# Reading the interface of a minibinder against a Campylobacter DUF177 protein

The surface that this minibinder covers on its target, a DUF177 domain protein from Campylobacter, runs from a long loop across strands to a helix. It mixes acidic side chains with hydrophobic patches and exposed backbone.

Target sequence: MKIRFDRLSNTPVNFQSSIDMVEFSGSIKKSSLNLAKCSGKLSGKLEHICDRCGADIVLNLDEELNLNLSDGIYKDIDNELSNTIEFYDGQIDTDEILISELEAFKSDYFYCDNCKILEGE

Starting binder, 69 residues: SALKKFIKAIKSYSSLRIIFQVFRKFLKQNLSKKKIKIIKKILKYIRDKISKKLYKILKRQFYYKLRRQ

Structure prediction before any mutation:
């Protein structure tokens, strides 16, 4: 779902993106001139492969995803660690956020039940 | 360079806020395939030796950058 920055207001805009059995949904509202806040949830099931033996496994997702969305370059402030994503084409693409989150999630190691038992050996 | 500053911040055990700021500045540049490989190794080091919280935040921003460039 693509949402233009220049159409955002203090009124939240609802969004929903999905891929296979994973859903990313929530709301986006303007927070300042070039910033928006995303309050979302990533949930569902993701097919994956055990990182030890290659067996098929299913990962369960149930995570809150709270992001700052910047229209262009975001000047980092020295106060807090922030989850800020910059967009340069004047619009927010929630499908790209979902795809990127899945790639980031899969970059960790996951094991099937059998390999979890063997991990301590 | 920004990469050199990032490595120095990690080696000197700078605060998580400083490491985050230097990493963010580095990500604002185009990332070559060589730089991508280096960043993945550094992220794994941060996960294992520094902070899982910082790792999750930096990893998220890294993968969003890769999709957008």
């Amino acid at each position: 779902m693509k949402i233009r920055f220049d159409r955002l207001s203090n009124t939240p805009v609802n969004f929903q993106s999905s891929i296979d059995m994973v859903e990313f949904s929530g709301s986006i509202k303007k927070s300042s001139l070039n910033l928006a806040k995303c309050s979302g949830k990533l949930s569902g099931k993701l097919e994956h492969i055990c990182d030890r033996c290659g067996a098929d496994i299913v990962l369960n997702l149930d995570e809150e995803l709270n992001l700052n969305l910047s229209d262009g370059i975001y000047k980092d402030i020295d106060n807090e660690l922030s989850n800020t994503i910059e967009f340069y084409d004047g619009q927010i693409d929630t499908d790209e956020i979902l795809i990127s989150e899945l790639e980031a999630f899969k970059s960790d190691y996951f094991y099937c039940d059998n390999c979890k038992i063997l991990e301590g050996e | 360079s920004a990469l050199k500053k990032f490595i120095k911040a990690i080696k000197s055990y700078s605060s998580l806020r400083i490491i985050f700021q230097v990493f963010r500045k580095f990500l604002k540049q185009n990332l070559s395939k060589k730089k991508i490989k280096i960043i993945k190794k550094i992220l794994k080091y941060i996960r294992d030796k520094i902070s899982k919280k910082l790792y999750k935040i930096l990893k998220r921003q890294f993968y969003y950058k890769l999709r957008r460039q």

All structures and binding changes here come from computational prediction, and none has been measured. Each step makes one or more swaps in the parent, meaning the best design so far, and is judged against it.

## 1. p.Tyr64Ser

Problem: What happens when p.Tyr64Ser replaces a ring in binder helix 4 with a small polar group?

Solution: The variant ranks about the same, and the parent stays. Tyr64 rests against target Ile85 and Ser100, contacts that serine seems too small to reproduce. The variant cannot be placed reliably, so the tolerance is unexplained.

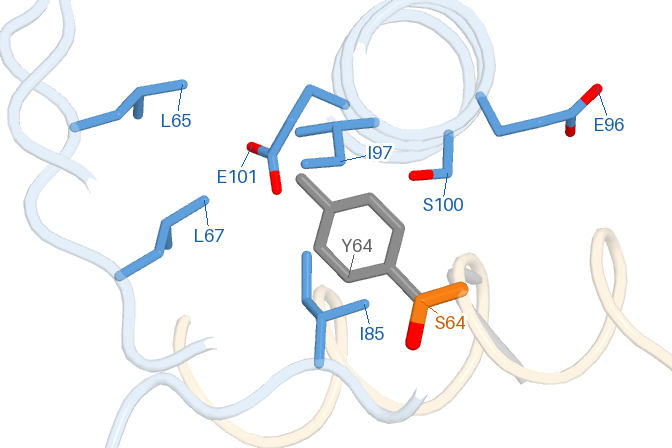
The p.Tyr64Ser swap near target Ile85 and Ser100, with the old side chain gray, the new one orange and target residues blue. These views use one predicted model apiece and draw its polar contacts as dashes; the description keeps to bonds found in a majority of the models.

## 2. p.Gln21Arg

Problem: Does adding positive charge to helix 2 with p.Gln21Arg matter?

Solution: Computed binding is essentially unchanged, and the swap is left behind. Gln21 has no steady partner, and arginine only grazes target Asp76, Ile77 and Asp78. Binder Arg17 meanwhile loses its hold on Asp78. Proximity to acidic residues does not guarantee a salt bridge.

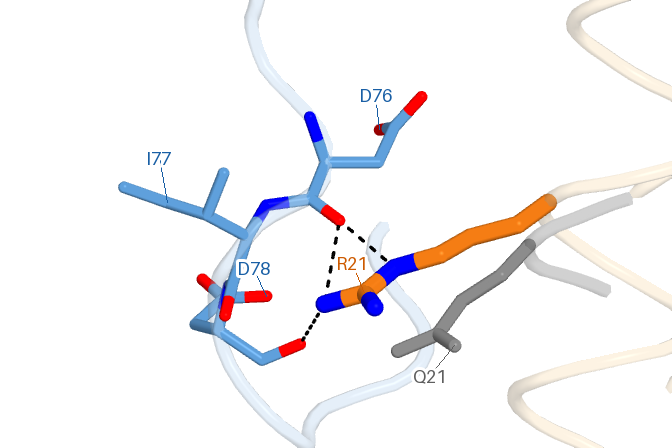
The p.Gln21Arg swap beside target Asp76, Ile77 and Asp78.

## 3. p.Tyr55Lys

Problem: How does p.Tyr55Lys, a flexible cation for an aromatic residue in helix 4, fare?

Solution: It ranks worse and is dropped. Tyr55 hydrogen-bonds to target Asp108. Lysine could in principle pair with that acid, but the variant's pose is uncertain. Perhaps the rigid ring positions a hydrogen-bond donor better than a flexible chain does.

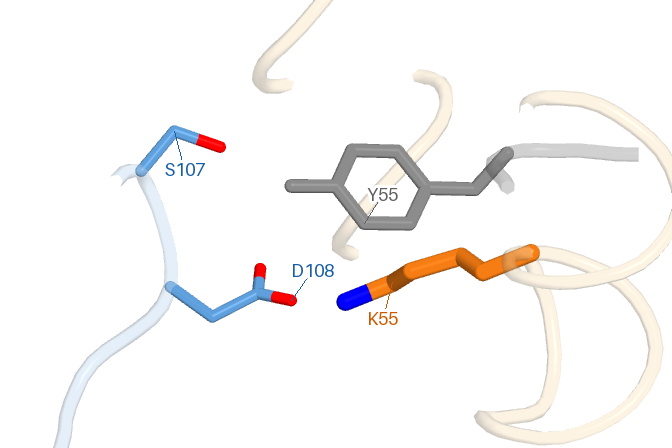
The p.Tyr55Lys variant laid onto the parent's pose, with target Ser107 and Asp108.

## 4. p.Arg17Asn

Problem: What follows when p.Arg17Asn puts a short, neutral amide in helix 2?

Solution: The result is a poorer predicted binder, so the parent stands. Arg17 lies against target Asp78 and Asn79 and hydrogen-bonds to the Asp78 backbone. Asparagine may be too short to reach this loop, although there is no dependable structure to check.

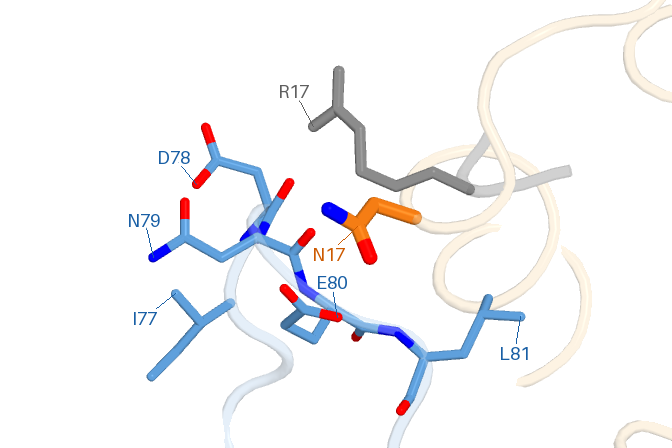
The p.Arg17Asn variant overlaid on the parent's pose, near target Asp78 and Asn79.

## 5. p.Lys28Arg and p.Arg68Leu

Problem: What comes of pairing p.Lys28Arg in helix 2 with p.Arg68Leu at the end of helix 4?

Solution: Computed binding goes up sharply, and this becomes the parent. Both old side chains only skim the target. Arg28 now packs against target Ile73, hydrogen-bonds to the Tyr74 backbone and forms a salt bridge with Glu86, while Leu68 settles on target Tyr88. Binder Arg24, Arg60 and Tyr64 gain packing, though Arg17 lets go of target Asp78.

Arginine's broad guanidinium group can engage more partners than lysine's amine, which may explain the gain, but this step cannot divide the credit between the swaps.

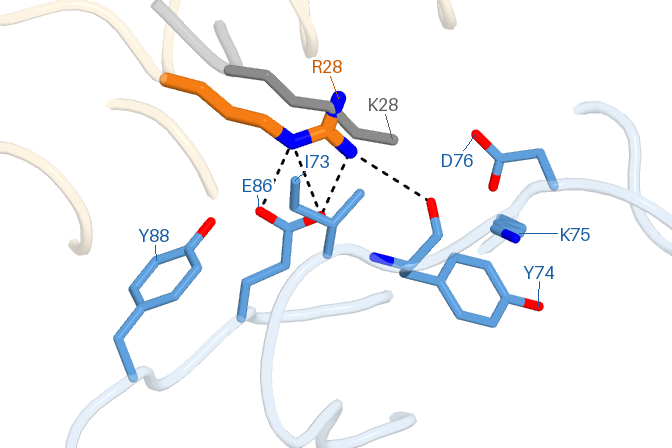
The p.Lys28Arg swap with target Ile73, Tyr74 and Glu86.

## 6. p.Phe20Asn

Problem: How does the design respond when p.Phe20Asn trades a hydrophobic ring in helix 2 for an amide?

Solution: It ranks better, and the swap is carried forward. Phe20 leans on target Asp76 and Leu81. Asn20 keeps the Leu81 contact and adds a hydrogen bond to the target's Ser82 backbone. Binder Arg24 also gains a bond to Ser82, while its salt bridge to target Glu86 and some helix 4 contacts are lost. The loop's exposed backbone plausibly suits an amide, since phenylalanine's ring offers it no comparable bond.

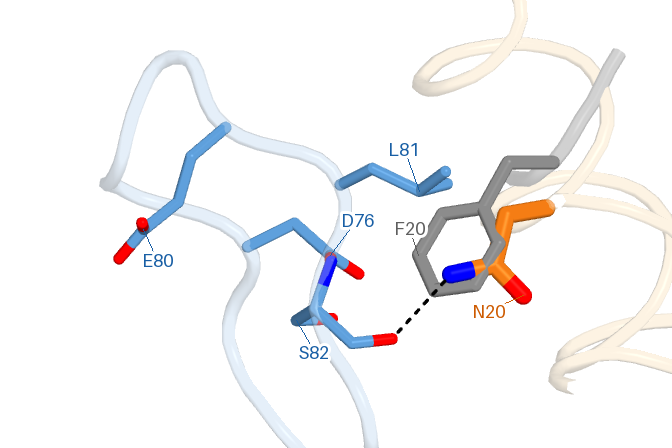
The p.Phe20Asn swap with target Asp76, Leu81 and Ser82.

## 7. p.Leu16Met, p.Ile57Gln and p.Tyr63Asn

Problem: Where does the design land with p.Leu16Met in helix 2 plus p.Ile57Gln and p.Tyr63Asn in helix 4?

Solution: It ranks far worse, and none is kept. In the parent, Leu16 and Ile57 both touch target Leu81, Ile57 also meets target Asn83, and Tyr63 covers Glu103, Ala104 and Ser107 on the target helix. Amides may serve this packing poorly, but with no trustworthy pose and simultaneous swaps, the cause stays open.

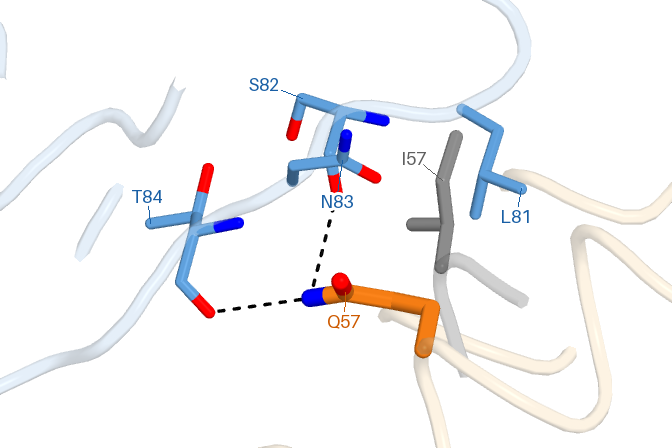
The p.Ile57Gln swap near target Leu81 and Asn83.

## 8. p.Arg28Lys, p.Leu54Asn and p.Tyr63Phe

Problem: What if p.Arg28Lys in helix 2 accompanies p.Leu54Asn and p.Tyr63Phe in helix 4?

Solution: Computed binding falls steeply, leaving the parent in place. Lys28 lacks arginine's salt bridge to target Glu86 and merely brushes Ile73. Phe63 preserves tyrosine's packing, and Asn54 contacts target Leu81 more than leucine does. Binder Asn20 shifts its hydrogen bond from target Ser82 to Asp76, and binder Arg24 picks up the Glu86 bridge. Together with step 5, this casts suspicion on position 28 without isolating it.

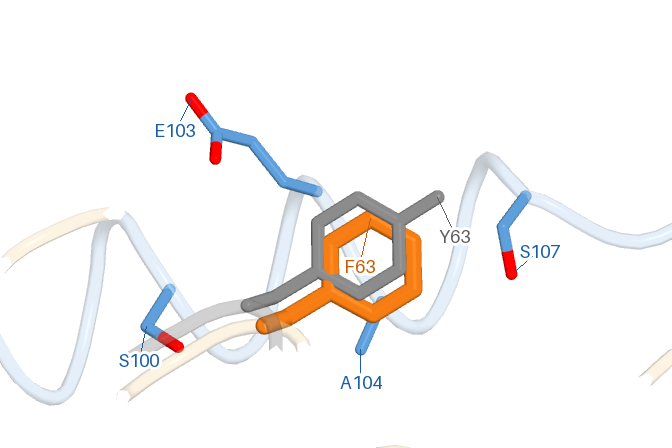
The p.Tyr63Phe swap with target Glu103, Ala104 and Ser107.

## 9. p.Arg24Glu and p.Arg60Trp

Problem: What is the effect of an acid in helix 2, p.Arg24Glu, together with a large ring in helix 4, p.Arg60Trp?

Solution: The pair is predicted to be very harmful and is discarded. Arg24 bridges to target Asp76, bonds to Ser82 and lies against Tyr74 and Glu86. Arg60 stretches over target Leu67 and Ile85, bonds to Asn83 and pairs with Glu101. The variant has no reliable placement, but glutamate probably repels the nearby acids, and tryptophan cannot form a salt bridge.

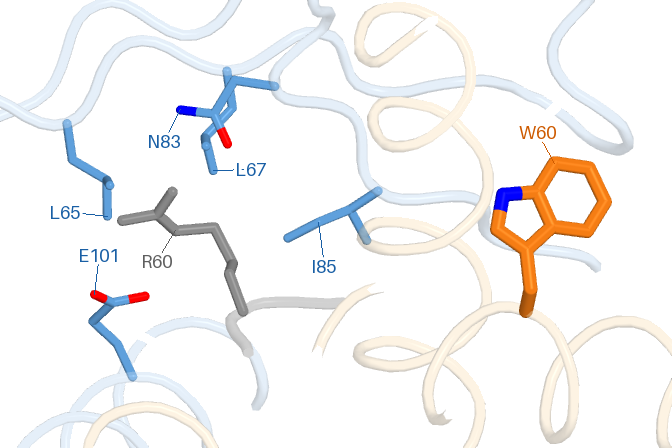
The p.Arg60Trp swap laid onto the parent's pose, with target Leu67, Asn83, Ile85 and Glu101.

## 10. p.Leu68Arg

Problem: What does p.Leu68Arg do by returning the end of helix 4 to its starting residue?

Solution: Computed binding goes down, and the parent keeps leucine. In this parent Leu68 only grazes target Glu86, whereas arginine forms salt bridges with target Asp89 and Asp93. Those local contacts do not explain the decline. The cost may lie in helix 2, where Arg17, Asn20 and Gln21 lose contacts with the target loop.

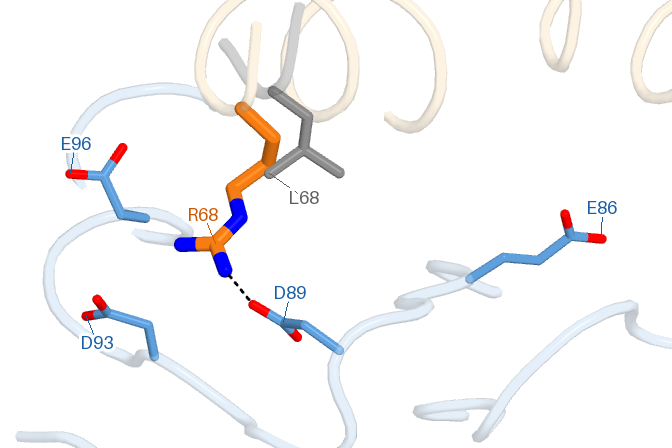
The p.Leu68Arg swap near target Glu86, Asp89 and Asp93.

## 11. p.Arg17Val and p.Gln61Leu

Problem: How do the hydrophobic swaps p.Arg17Val in helix 2 and p.Gln61Leu in helix 4 perform?

Solution: They give a much poorer predicted binder and are set aside. Arg17 here bonds to target Asn79 and rests on Asn79 and Glu80, while Gln61 scarcely reaches target Thr84. Valine is short, nonpolar and less suited to helices. Lost reach would echo step 4, but the pose is uncertain and either swap could contribute.

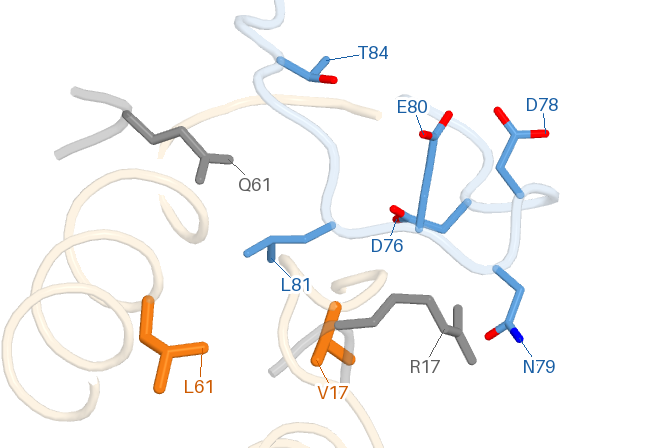
The p.Arg17Val and p.Gln61Leu swaps overlaid on the parent's pose, with target Asn79, Glu80 and Thr84.

## 12. p.Arg47Tyr, p.Gln61Leu and p.Tyr63Ile

Problem: What results from p.Arg47Tyr in helix 3 with p.Gln61Leu and p.Tyr63Ile in helix 4?

Solution: The variant ranks far below the parent, which stays. Tyrosine lacks the charge that pairs Arg47 with target Asp108, and isoleucine lacks the flat face that Tyr63 lays on the target helix. Either could matter, though no convincing pose emerges. Since p.Gln61Leu also appears in step 11, it remains a suspect too.

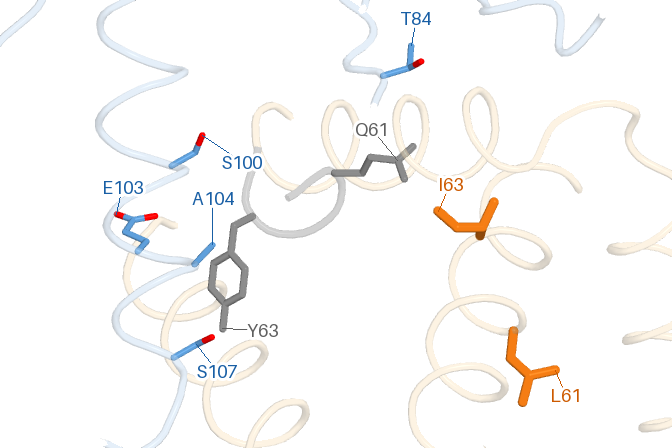
The p.Tyr63Ile and p.Gln61Leu swaps laid onto the parent's pose, with target Thr84, Glu103, Ala104 and Ser107.

## 13. p.Asn20Leu and p.Arg60Tyr

Problem: Which way do p.Asn20Leu in helix 2 and p.Arg60Tyr in helix 4 move the design?

Solution: Computed binding drops a long way, and neither is retained. Leucine cannot supply Asn20's side-chain bond to the target's Ser82 backbone, nor tyrosine Arg60's salt bridge to target Glu101. This reasoning rests on the parent, since the variant's placement is unclear. As in step 9, Arg60 is not changed alone.

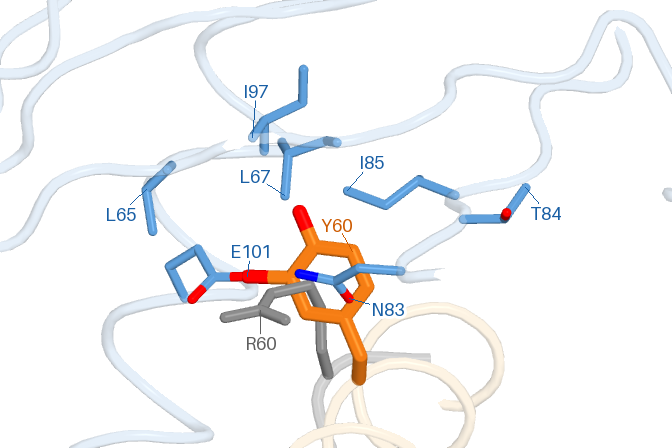
The p.Arg60Tyr swap among target Leu67, Asn83, Ile85 and Glu101.

## 14. p.Arg17Gln, p.Lys53Arg and p.Leu68Arg

Problem: What happens when p.Arg17Gln in helix 2 joins p.Lys53Arg and p.Leu68Arg in helix 4?

Solution: This is a better predicted binder, and all three swaps enter the parent. Gln17 loses arginine's hydrogen bond but still lies against target Asn79 and Glu80, suggesting that reach matters more than charge there. Arg53 touches target Leu81 as lysine does, and Arg68 trades leucine's faint contact for a salt bridge with target Asp89.

On its own, p.Leu68Arg ranks worse in step 10, where binder Asn20 loses its backbone bond. Here that bond survives. The companion swaps may offset or alter its effect.

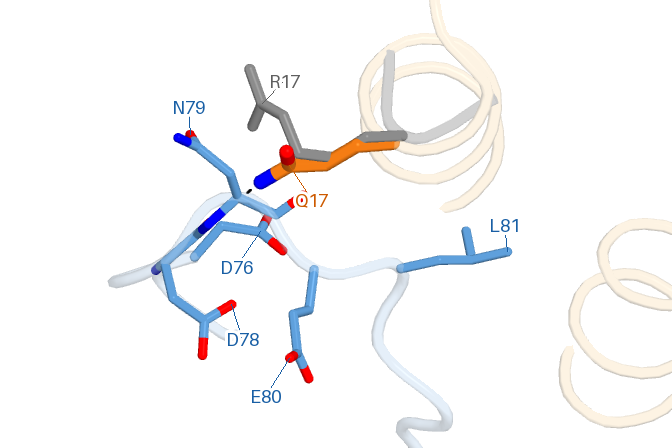
The p.Arg17Gln swap beside target Asn79 and Glu80.

## 15. p.Arg24Gln

Problem: How does the same exchange fare further along helix 2, as p.Arg24Gln?

Solution: It is predicted to be strongly harmful, so Arg24 stays. Glutamine still touches target Glu86 and finds the Thr84 backbone, but gives up the salt bridge to Asp76, the bond to Ser82 and the packing on Tyr74. This single swap isolates position 24, which appears to need arginine's combination of length and positive charge.

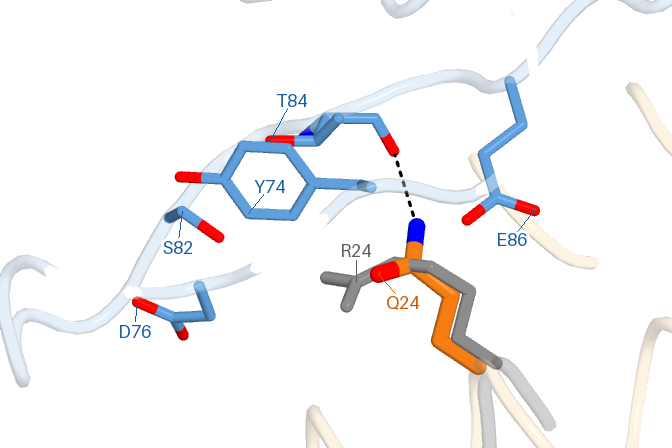
The p.Arg24Gln swap with target Tyr74, Asp76, Ser82, Thr84 and Glu86.

## 16. p.Leu16Glu, p.Lys52Pro and p.Tyr55His

Problem: What do p.Leu16Glu in helix 2 and p.Lys52Pro and p.Tyr55His in helix 4 do together?

Solution: The design ranks much worse and is not taken forward. Glu16 keeps leucine's contact with target Leu81 but brings charge to a hydrophobic partner. His55 hardly reaches target Asp108, losing tyrosine's hydrogen bond. Position 52 has no steady contact before or after, although proline can disturb a helix. Binder Asn20, Gln21 and Arg24 also lose loop contacts, and no single cause can be assigned.

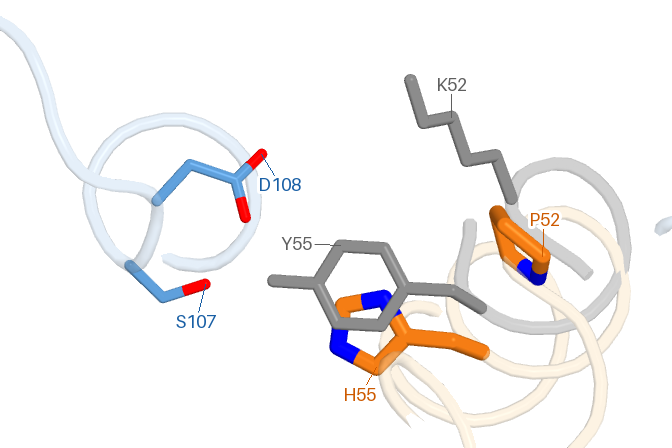
The p.Tyr55His and p.Lys52Pro swaps with target Ser107 and Asp108.

## 17. p.Lys59Trp and p.Tyr64Leu

Problem: What if helix 4 gains a ring through p.Lys59Trp and loses one through p.Tyr64Leu?

Solution: Computed binding goes down greatly, and the parent is retained. Trp59 rests on target Ala104 and Ser107 without lysine's bond to the Ala104 backbone or its salt bridge to Asp108. Binder Tyr55 also loses its bond to Asp108. Leu64 keeps most of tyrosine's packing, missing target Ile97. Given the tolerance in step 1, position 59 is the likelier cause, though it is not tested separately.

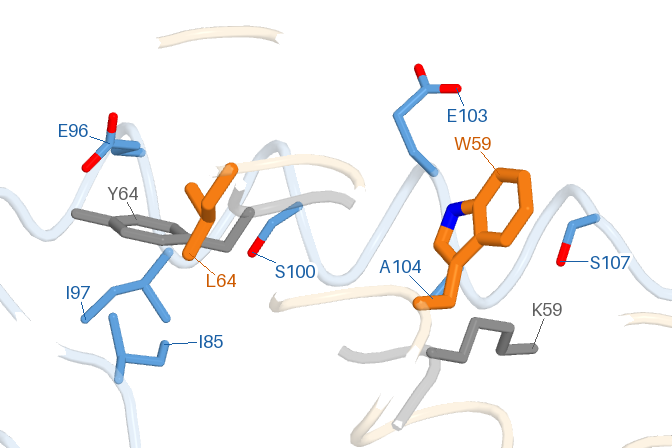
The p.Tyr64Leu and p.Lys59Trp swaps with target Ile85, Ile97, Ala104 and Ser107.

## What the predictions favor

The best design overall comes from step 14 and ranks far better than the start. It carries p.Arg17Gln, p.Phe20Asn, p.Lys28Arg and p.Lys53Arg, with position 68 back at arginine.

Final sequence: SALKKFIKAIKSYSSLQIINQVFRKFLRQNLSKKKIKIIKKILKYIRDKISKRLYKILKRQFYYKLRRQ

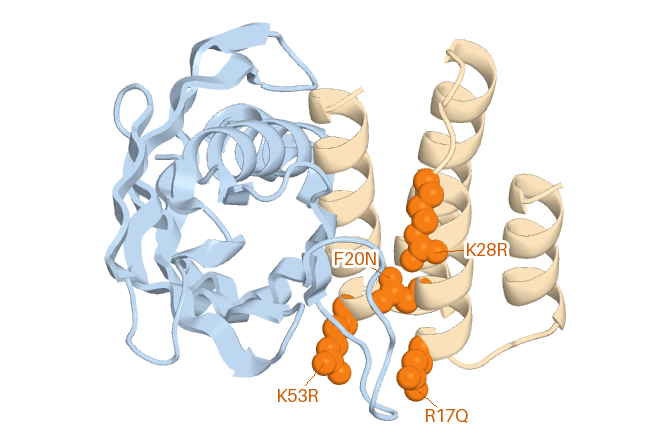
The whole final complex, with the target pale blue, the binder pale orange and side chains that differ from the start as orange spheres.

On binder helix 2, the predictions favor polar side chains matched to the target loop. Single swaps support arginine at 24, reaching target Asp76 and Ser82, and asparagine at 20, bonding to the Ser82 backbone. Less direct evidence favors arginine at 28, beside target Ile73 and Glu86, and a long polar residue at 17.

On helices 3 and 4, they favor surrounding target Asp108 with binder Arg47, Tyr55 and Lys59, of which only Tyr55 is tested alone. Combined swaps also suggest keeping Arg60 across the target strands toward Glu101, hydrophobic residues at 16 and 57 against target Leu81, and a ring at 63 on the target helix. Positions 21 and 64 look more tolerant, on limited evidence.

The predictions argue against neutralizing or reversing the charge at 24, replacing salt-bridging residues with aromatics, and putting short side chains at 17. They also give no general reward for adding positive charge to face this acidic target: a cation seems most useful when it reaches a definite partner and leaves the binder's hold on the loop intact.